# Recognition of a Treponema HPt domain by a nanobody

An isoleucine lay on a helix of the target, with leucines close by and acidic residues on either side. The target was a Treponema protein containing a histidine-containing phosphotransfer (HPt) domain, and the binder was a nanobody of 116 residues.

Target sequence: MKIYDRQSALELVDNDEDLLSILVDSFLTENKFERPVLENLIACGKMTEAASYVHATKGAARQLCMEKLKASGQALEDVLRGKTGGDIPALINQMFSDYEEAHSVIK

Starting nanobody: QLQLVESGGGLVQAGGSMRLSCAASGSISDAIMGWHRQAPGKQRELVAAIFGTTILYDDSVKGRFTISRDNTKNTVYLQMNSLKVEDTAVYYCARFDLDGRPRLYWGQGTQVTVSS

Predicted starting complex, target first:
């Protein structure tokens, strides 16, 4: 799975470099995905809010064709919404690892 | 069927101001919204786009034009200040859906004419 598939992301916006740049800028400056925030939501039993927090980052990953981050985000979101079982601490670790990697590569 | 309706165009003297509005028939919160323009004999070009709080302007309008949106009214605005004759064009509202088909929607256009 790719960390950031720029060619596919560009195709999703009909090869418009300006549209891709606005999505990239949004991911770098507005998509704040922070481990303490997510873990606190879960610790307080706010599972719907935790799932929505994960969903926002997964959505950004989908639009930028960040296949690894999209996949780990989907797996974590499904568990937080009660759709599947899973090891929440391990899924959190995987998603944050993928997020940091994607954030580093897209620059 | 989603519709985009522009309003606010007309005739304005150089140096003047004008505000365009684009009312959408559905939610705009998850889309890239934008304004394009087409001057006589030219291709349609992007003027400004907004996605979330992230904004992009064409270099020719930076500092003079401001794009904004009101998600509760499903409306996008273009405030145009310090207008120049070269800003004369038909201005089109555009919506780009990141999911679904079709992805790109256009309004009917509104004429902006800047006289010297």
């Amino acid at each position: 799975m790719k960390i950031y598939d720029r060619q596919s992301a560009l195709e999703l916006v009909d090869n418009d470099e300006d549209l891709l740049s606005i999505l990239v800028d949004s991911f770098l400056t507005e998509n704040k995905f922070e481990r303490p925030v997510l873990e606190n939501l879960i610790a307080c039993g706010k599972m719907t809010e935790a799932a929505s927090y994960v969903h926002a980052t997964k959505g950004a990953a989908r639009q930028l064709c960040m296949e690894k981050l999209k996949a780990s985000g989907q797996a974590l979101e499904d568990v937080l919404r009660g759709k599947t079982g899973g090891d929440i601490p391990a899924l959190i670790n995987q998603m944050f690892s993928d997020y940091e990697e994607a954030h580093s590569v897209i620059k | 069927q989603l519709q985009l309706v522009e309003s606010g165009g007309g005739l304005v003297q150089a140096g003047g101001s004008m505000r365009l509005s684009c009312a959408a028939s559905g939610s705009i919160s998850d889309a890239i919204m934008g304004w394009h323009r087409q001057a006589p004999g030219k291709q349609r070009e992007l003027v400004a786009a907004i996605f979330g709080t992230t904004i992009l302007y064409d270099d020719s309008v930076k500092g003079r034009f401001t794009i904004s949106r009101d998600n509760t009214k499903n409306t996008v605005y273009l405030q145009m200040n310090s207008l120049k004759v070269e800003d004369t064009a038909v201005y089109y509202c555009a919506r780009f859906d990141l999911d679904g088909r079709p992805r790109l929607y256009w309004g009917q256009g509104t004429q902006v004419t800047v006289s010297s």

All structures and binding outcomes here were computational predictions, and none came from an assay. Numbering ran sequentially along each chain, not by an antibody scheme. Each variant was made from the baseline, the best design so far, and compared with it.

## CDR2 and the target's helical surface

The first substitution was leucine 56 to tyrosine, in the binder's CDR2 loop. The starting nanobody had no reliable placement on the target, so Leu56 had no assignable partners. The variant was predicted to engage about as strongly as the baseline and was not kept. Tyr56 rested against target Asp18 and Ile22, without evident benefit.

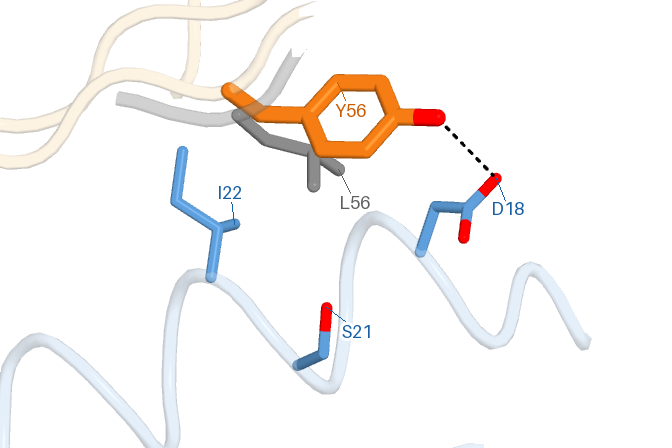
Leucine 56 to tyrosine, with the old side chain gray, the new one orange, and target Asp18, Ser21 and Ile22 blue. These views use one predicted model apiece and draw its polar contacts as dashes; only those that persist from model to model count as bonds in the text.

Glycine 52 to arginine altered another CDR2 residue whose contacts were undefined. The model favored this variant by a large margin, and it became the baseline. Arg52 only grazed target Ser26 and Glu30, too little to explain the gain. Attraction to the acidic surface, or a stiffer loop without glycine, may have contributed.

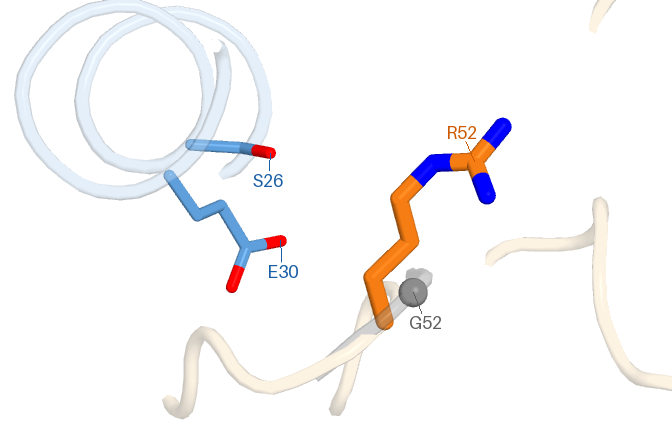
Glycine 52 to arginine, with target Ser26 and Glu30.

Isoleucine 55 to tyrosine enlarged a CDR2 side chain that just brushed target Ile22. With tyrosine installed, the nanobody was expected to be an inferior binder. The ring made the same marginal contact, so it probably added bulk without useful packing.

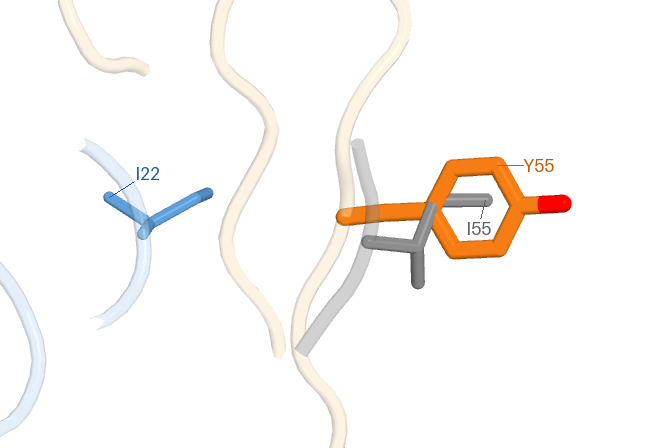
Isoleucine 55 to tyrosine, with target Ile22.

Threonine 53 to arginine replaced a CDR2 residue that hydrogen-bonded to target Glu30 through backbone and side chain. This made for essentially unchanged predicted binding, and Thr53 stayed. Arg53 kept the backbone bond, packed against Glu30 and formed a salt bridge with it, apparently an even trade for the hydroxyl's bond.

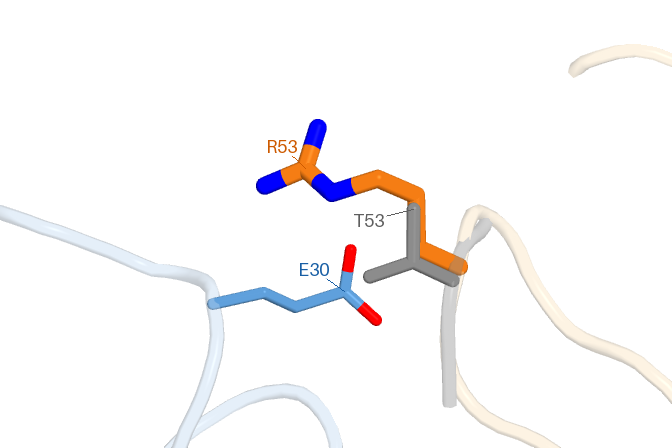
Threonine 53 to arginine, with target Glu30.

Isoleucine 55 to threonine put a smaller, polar residue where the binder skimmed target Ile22. The variant was computed to engage more strongly than the baseline and was carried forward. Thr55 also only skimmed Ile22, so contacts did not account for the gain. A hydroxyl may have suited a partly solvated edge better than hydrocarbon did.

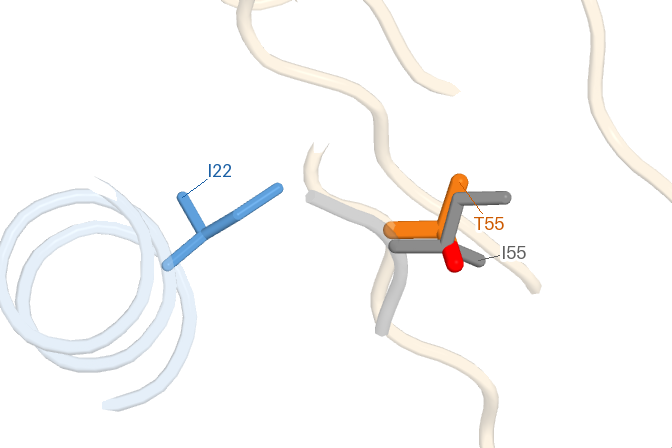
Isoleucine 55 to threonine, with target Ile22.

Leucine 56 to valine shortened a binder side chain that now lay against target Asp18. Given valine, the nanobody was predicted to bind worse. Val56 made only glancing contact with target Asp18, Ser21 and Ile22, suggesting that it lacked the reach to pack. New contact between binder Arg103 and target Leu12 did not compensate.

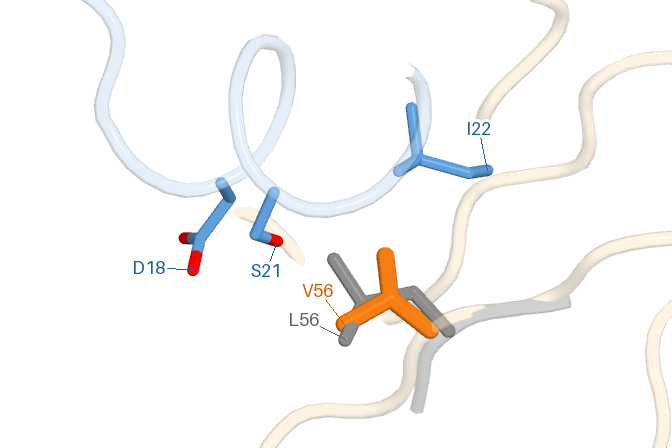
Leucine 56 to valine, with target Asp18, Ser21 and Ile22.

## The hydrophobic patch around target Leu19, Ile22 and Leu23

Isoleucine 32 to tryptophan changed the CDR1 residue nestled against target Leu19, Ile22 and Leu23. With tryptophan in place, the modelled binder was far inferior and could no longer be positioned with confidence. The rigid indole was probably too large to fit against the helix.

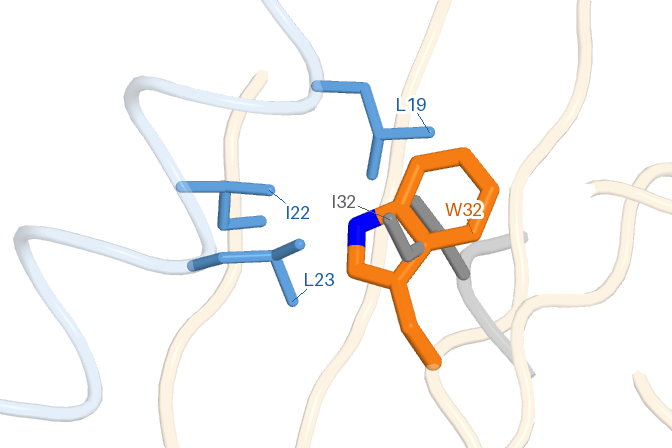
Isoleucine 32 to tryptophan, with target Leu19, Ile22 and Leu23.

Phenylalanine 96 to leucine removed a CDR3 ring that covered target Val13, Asp14 and Leu19. The substitution made for a comparable binder in the prediction and was not adopted. Leu96 packed only against Val13, while binder Ile32 lost its packing with target Ile22, as did the binder's framework residue Leu46 with target Asp18. The contacts did not explain why these losses cost so little.

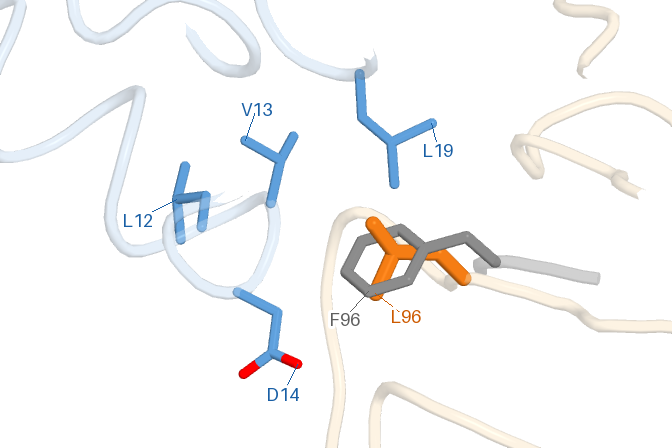
Phenylalanine 96 to leucine, with target Leu12, Val13, Asp14 and Leu19.

Phenylalanine 51 to isoleucine replaced a CDR2 ring that spanned target Ile22, Leu23 and Ser26. The variant was expected to engage less strongly than the baseline. Ile51 reached only Ile22, and the lost coverage presumably outweighed a new hydrogen bond from binder Arg52 to target Ser26 and packing of binder Arg103 against target Leu12.

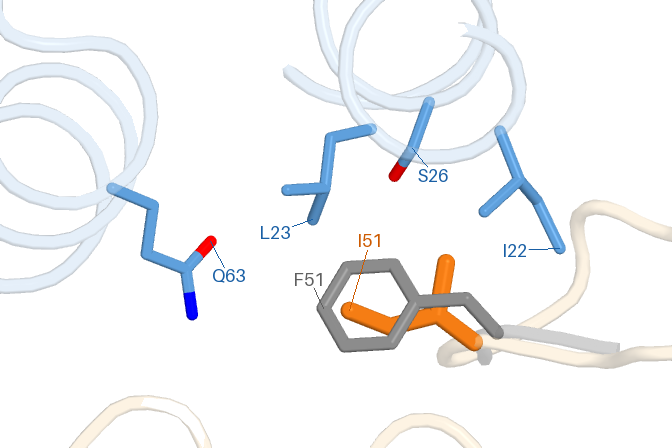
Phenylalanine 51 to isoleucine, with target Ile22, Leu23, Ser26 and Gln63.

Phenylalanine 96 to alanine left a methyl group where the binder's ring had met target Val13, Asp14 and Leu19. Given alanine, the nanobody was computed to bind far worse. Ala96 scarcely reached Leu19, and the salt bridge from binder Asp99 to target Arg62 disappeared. Since leucine had been tolerated, the position seemed to need hydrophobic bulk, though not necessarily a ring.

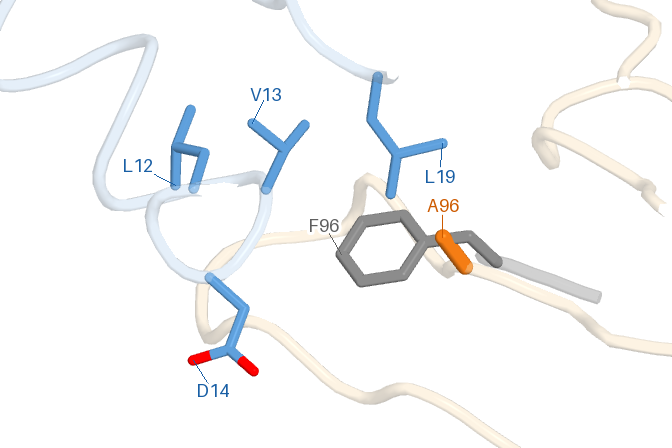
Phenylalanine 96 to alanine, with target Leu12, Val13, Asp14 and Leu19.

Isoleucine 32 to tyrosine introduced a phenol where CDR1 met target Leu19, Ile22 and Leu23. This yielded a greatly inferior predicted binder, with no dependable binding geometry. Together with the tryptophan result, it suggested that the space could not accommodate a large aromatic side chain.

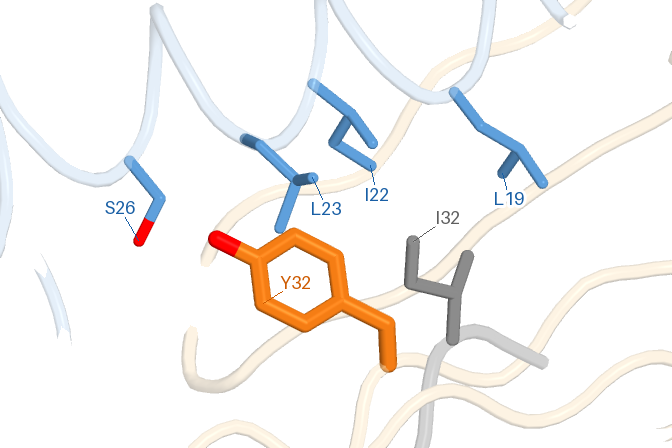
Isoleucine 32 to tyrosine, with target Leu19, Ile22, Leu23 and Ser26.

## The CDR2 threonines and target Glu30

Threonine 54 to arginine changed a binder residue that sat against target Ile22, Asp25 and Ser26 and hydrogen-bonded to Glu30 through backbone and side chain. It made for a much worse binder in the model. Arg54 formed a salt bridge with Asp25 and lay along Ile22, Ser26 and Glu30, but the hydrogen bonds were gone. Binder Thr53 and Arg103 gained packing with target Glu30 and Leu12, respectively, while binder Ile32 and Leu46 lost theirs with target Ile22 and Asp18. A charge pair apparently could not replace threonine's compact, directional fit.

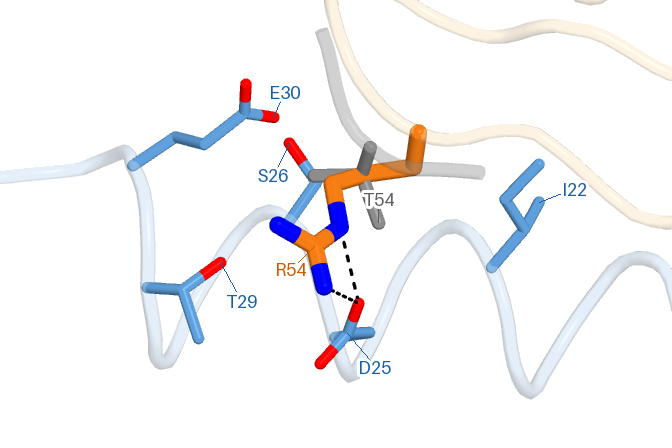
Threonine 54 to arginine, with target Ile22, Asp25, Ser26, Thr29 and Glu30.

Threonine 55 to phenylalanine exchanged a binder residue in faint contact with target Ile22. The variant was predicted to engage less strongly than the baseline. Phe55 achieved no firmer contact, and, as with tyrosine, a large side chain seemed to find nothing here to bury itself against.

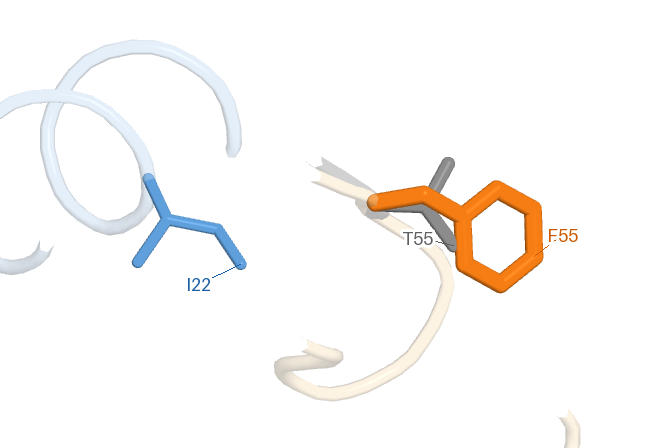
Threonine 55 to phenylalanine, with target Ile22.

Threonine 53 to arginine recurred, now in a binder carrying Thr55, with Thr53 still hydrogen-bonded to target Glu30. The nanobody was expected to bind much as before, and the baseline stood. Arg53 retained the backbone bond and formed a salt bridge with Glu30, while binder Arg103 settled against target Leu12. The carboxylate appeared to accept either partner.

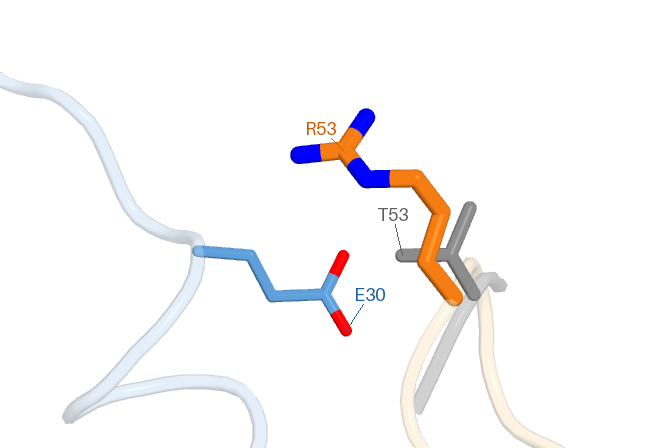
Threonine 53 to arginine, beside target Glu30.

## From the target helix to its acidic loop

Isoleucine 32 to leucine moved a branch point in the binder side chain that contacted target Leu19, Ile22 and Leu23. With leucine installed, the computed binder was about equivalent, and Ile32 was retained. Leu32 kept the same partners, consistent with a need for an aliphatic residue of this size. Elsewhere, binder Leu46 shifted from target Asp18 to Leu19, binder Phe51 reached target Gln63, and binder Leu104 took over from Phe96 against target Asp14.

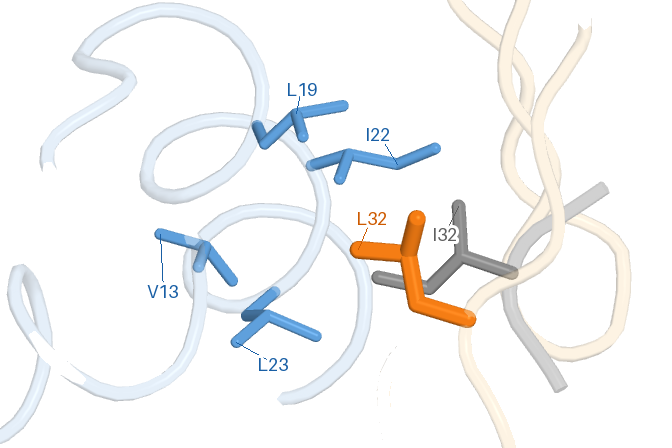
Isoleucine 32 to leucine, with target Val13, Leu19, Ile22 and Leu23.

Leucine 104 to arginine changed a CDR3 residue that had no persistent target contact in the baseline. It made for a better predicted binder and was carried forward. Arg104 formed a salt bridge with Asp16 in the target's loop. The gain probably arose because the long, positive side chain added an interaction without sacrificing one.

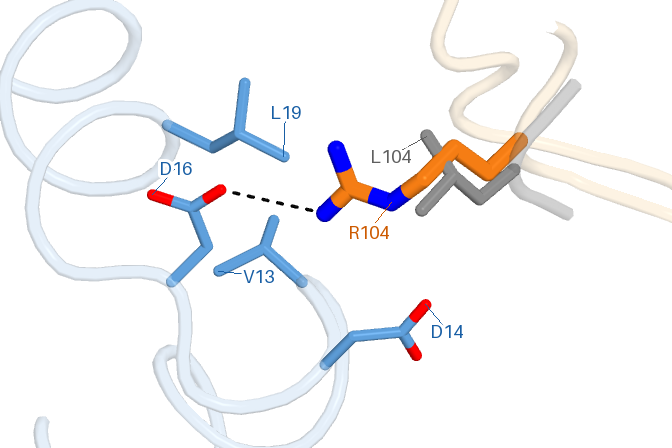
Leucine 104 to arginine, with target Val13, Asp14, Asp16 and Leu19.

## The flanks of CDR2

Leucine 56 to tryptophan enlarged a binder residue that by then rested against target Asp18 and Ile22. The modelled variant engaged less strongly than the baseline. Trp56 kept only Asp18, with which binder Leu46 lost its packing. Valine had also scored poorly, so leucine's length and shape seemed to fit best; the neutral tyrosine result came from a design without a settled placement and was hard to compare.

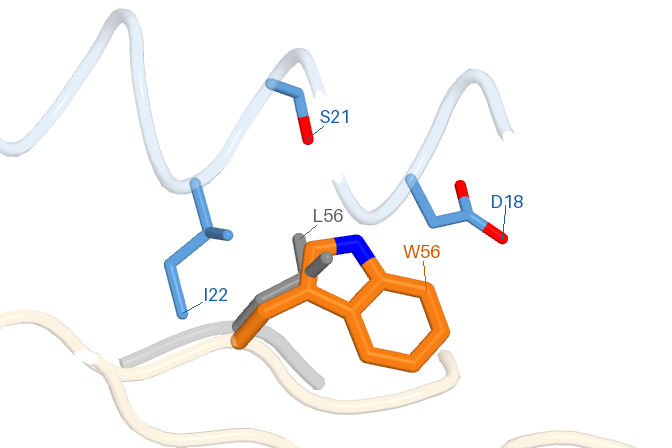
Leucine 56 to tryptophan, with target Asp18, Ser21 and Ile22.

Phenylalanine 51 to tryptophan widened the binder ring lying across target Ile22, Leu23 and Ser26. Given tryptophan, the nanobody was predicted to bind about as well, and Phe51 stayed. Trp51 held Ile22 and Leu23 but not Ser26, and binder Arg103 gained packing against target Leu12. Both aromatic residues reached Leu23, which isoleucine had missed, and that may have been the important difference.

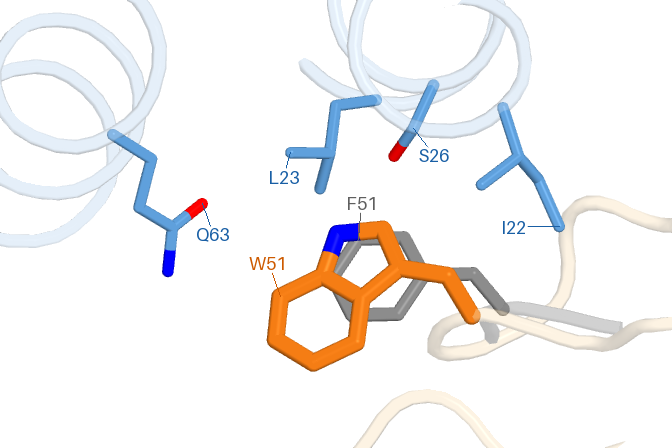
Phenylalanine 51 to tryptophan, with target Ile22, Leu23, Ser26 and Gln63.

## The whole interface

The best design combined glycine 52 to arginine, isoleucine 55 to threonine and leucine 104 to arginine. It was predicted to bind far better than the starting nanobody, with a confidently modelled interface.

Final nanobody: QLQLVESGGGLVQAGGSMRLSCAASGSISDAIMGWHRQAPGKQRELVAAIFRTTTLYDDSVKGRFTISRDNTKNTVYLQMNSLKVEDTAVYYCARFDLDGRPRRYWGQGTQVTVSS

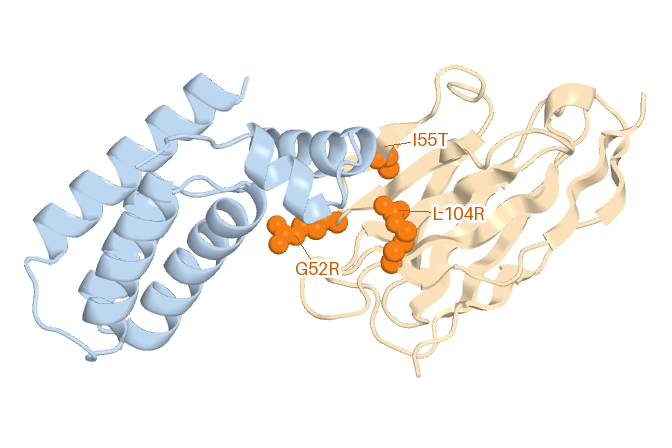
The final complex, with the target pale blue, the binder pale orange and the side chains that differ from the start as orange spheres.

The predictions favored a binder that covered target Val13, Leu19, Ile22 and Leu23 with well-fitted hydrophobic side chains. On the binder, that meant isoleucine or leucine at 32, an aromatic ring at 51, leucine at 56, and phenylalanine or leucine at 96. Binder Leu46 added packing against target Asp18, and binder Leu98 against target Leu23 and Gln63, although neither was varied.

Around this core, the predictions favored polar and positive partners for a largely acidic rim. Binder Thr54, with threonine or arginine at 53, held target Glu30, and binder Arg104 paired with target Asp16. Arginine at 52 and the small, polar threonine at 55 were preferred despite making little contact. Binder Asp99 paired with target Arg62, and binder Arg103 hydrogen-bonded to the backbone of target Leu12, both untested by substitution.

The binder changes to avoid, by these predictions, were large aromatics at 32 or 55, isoleucine at 51, valine or tryptophan at 56, alanine at 96, and arginine at 54, where a new salt bridge came at the expense of the hydrogen bonds to target Glu30.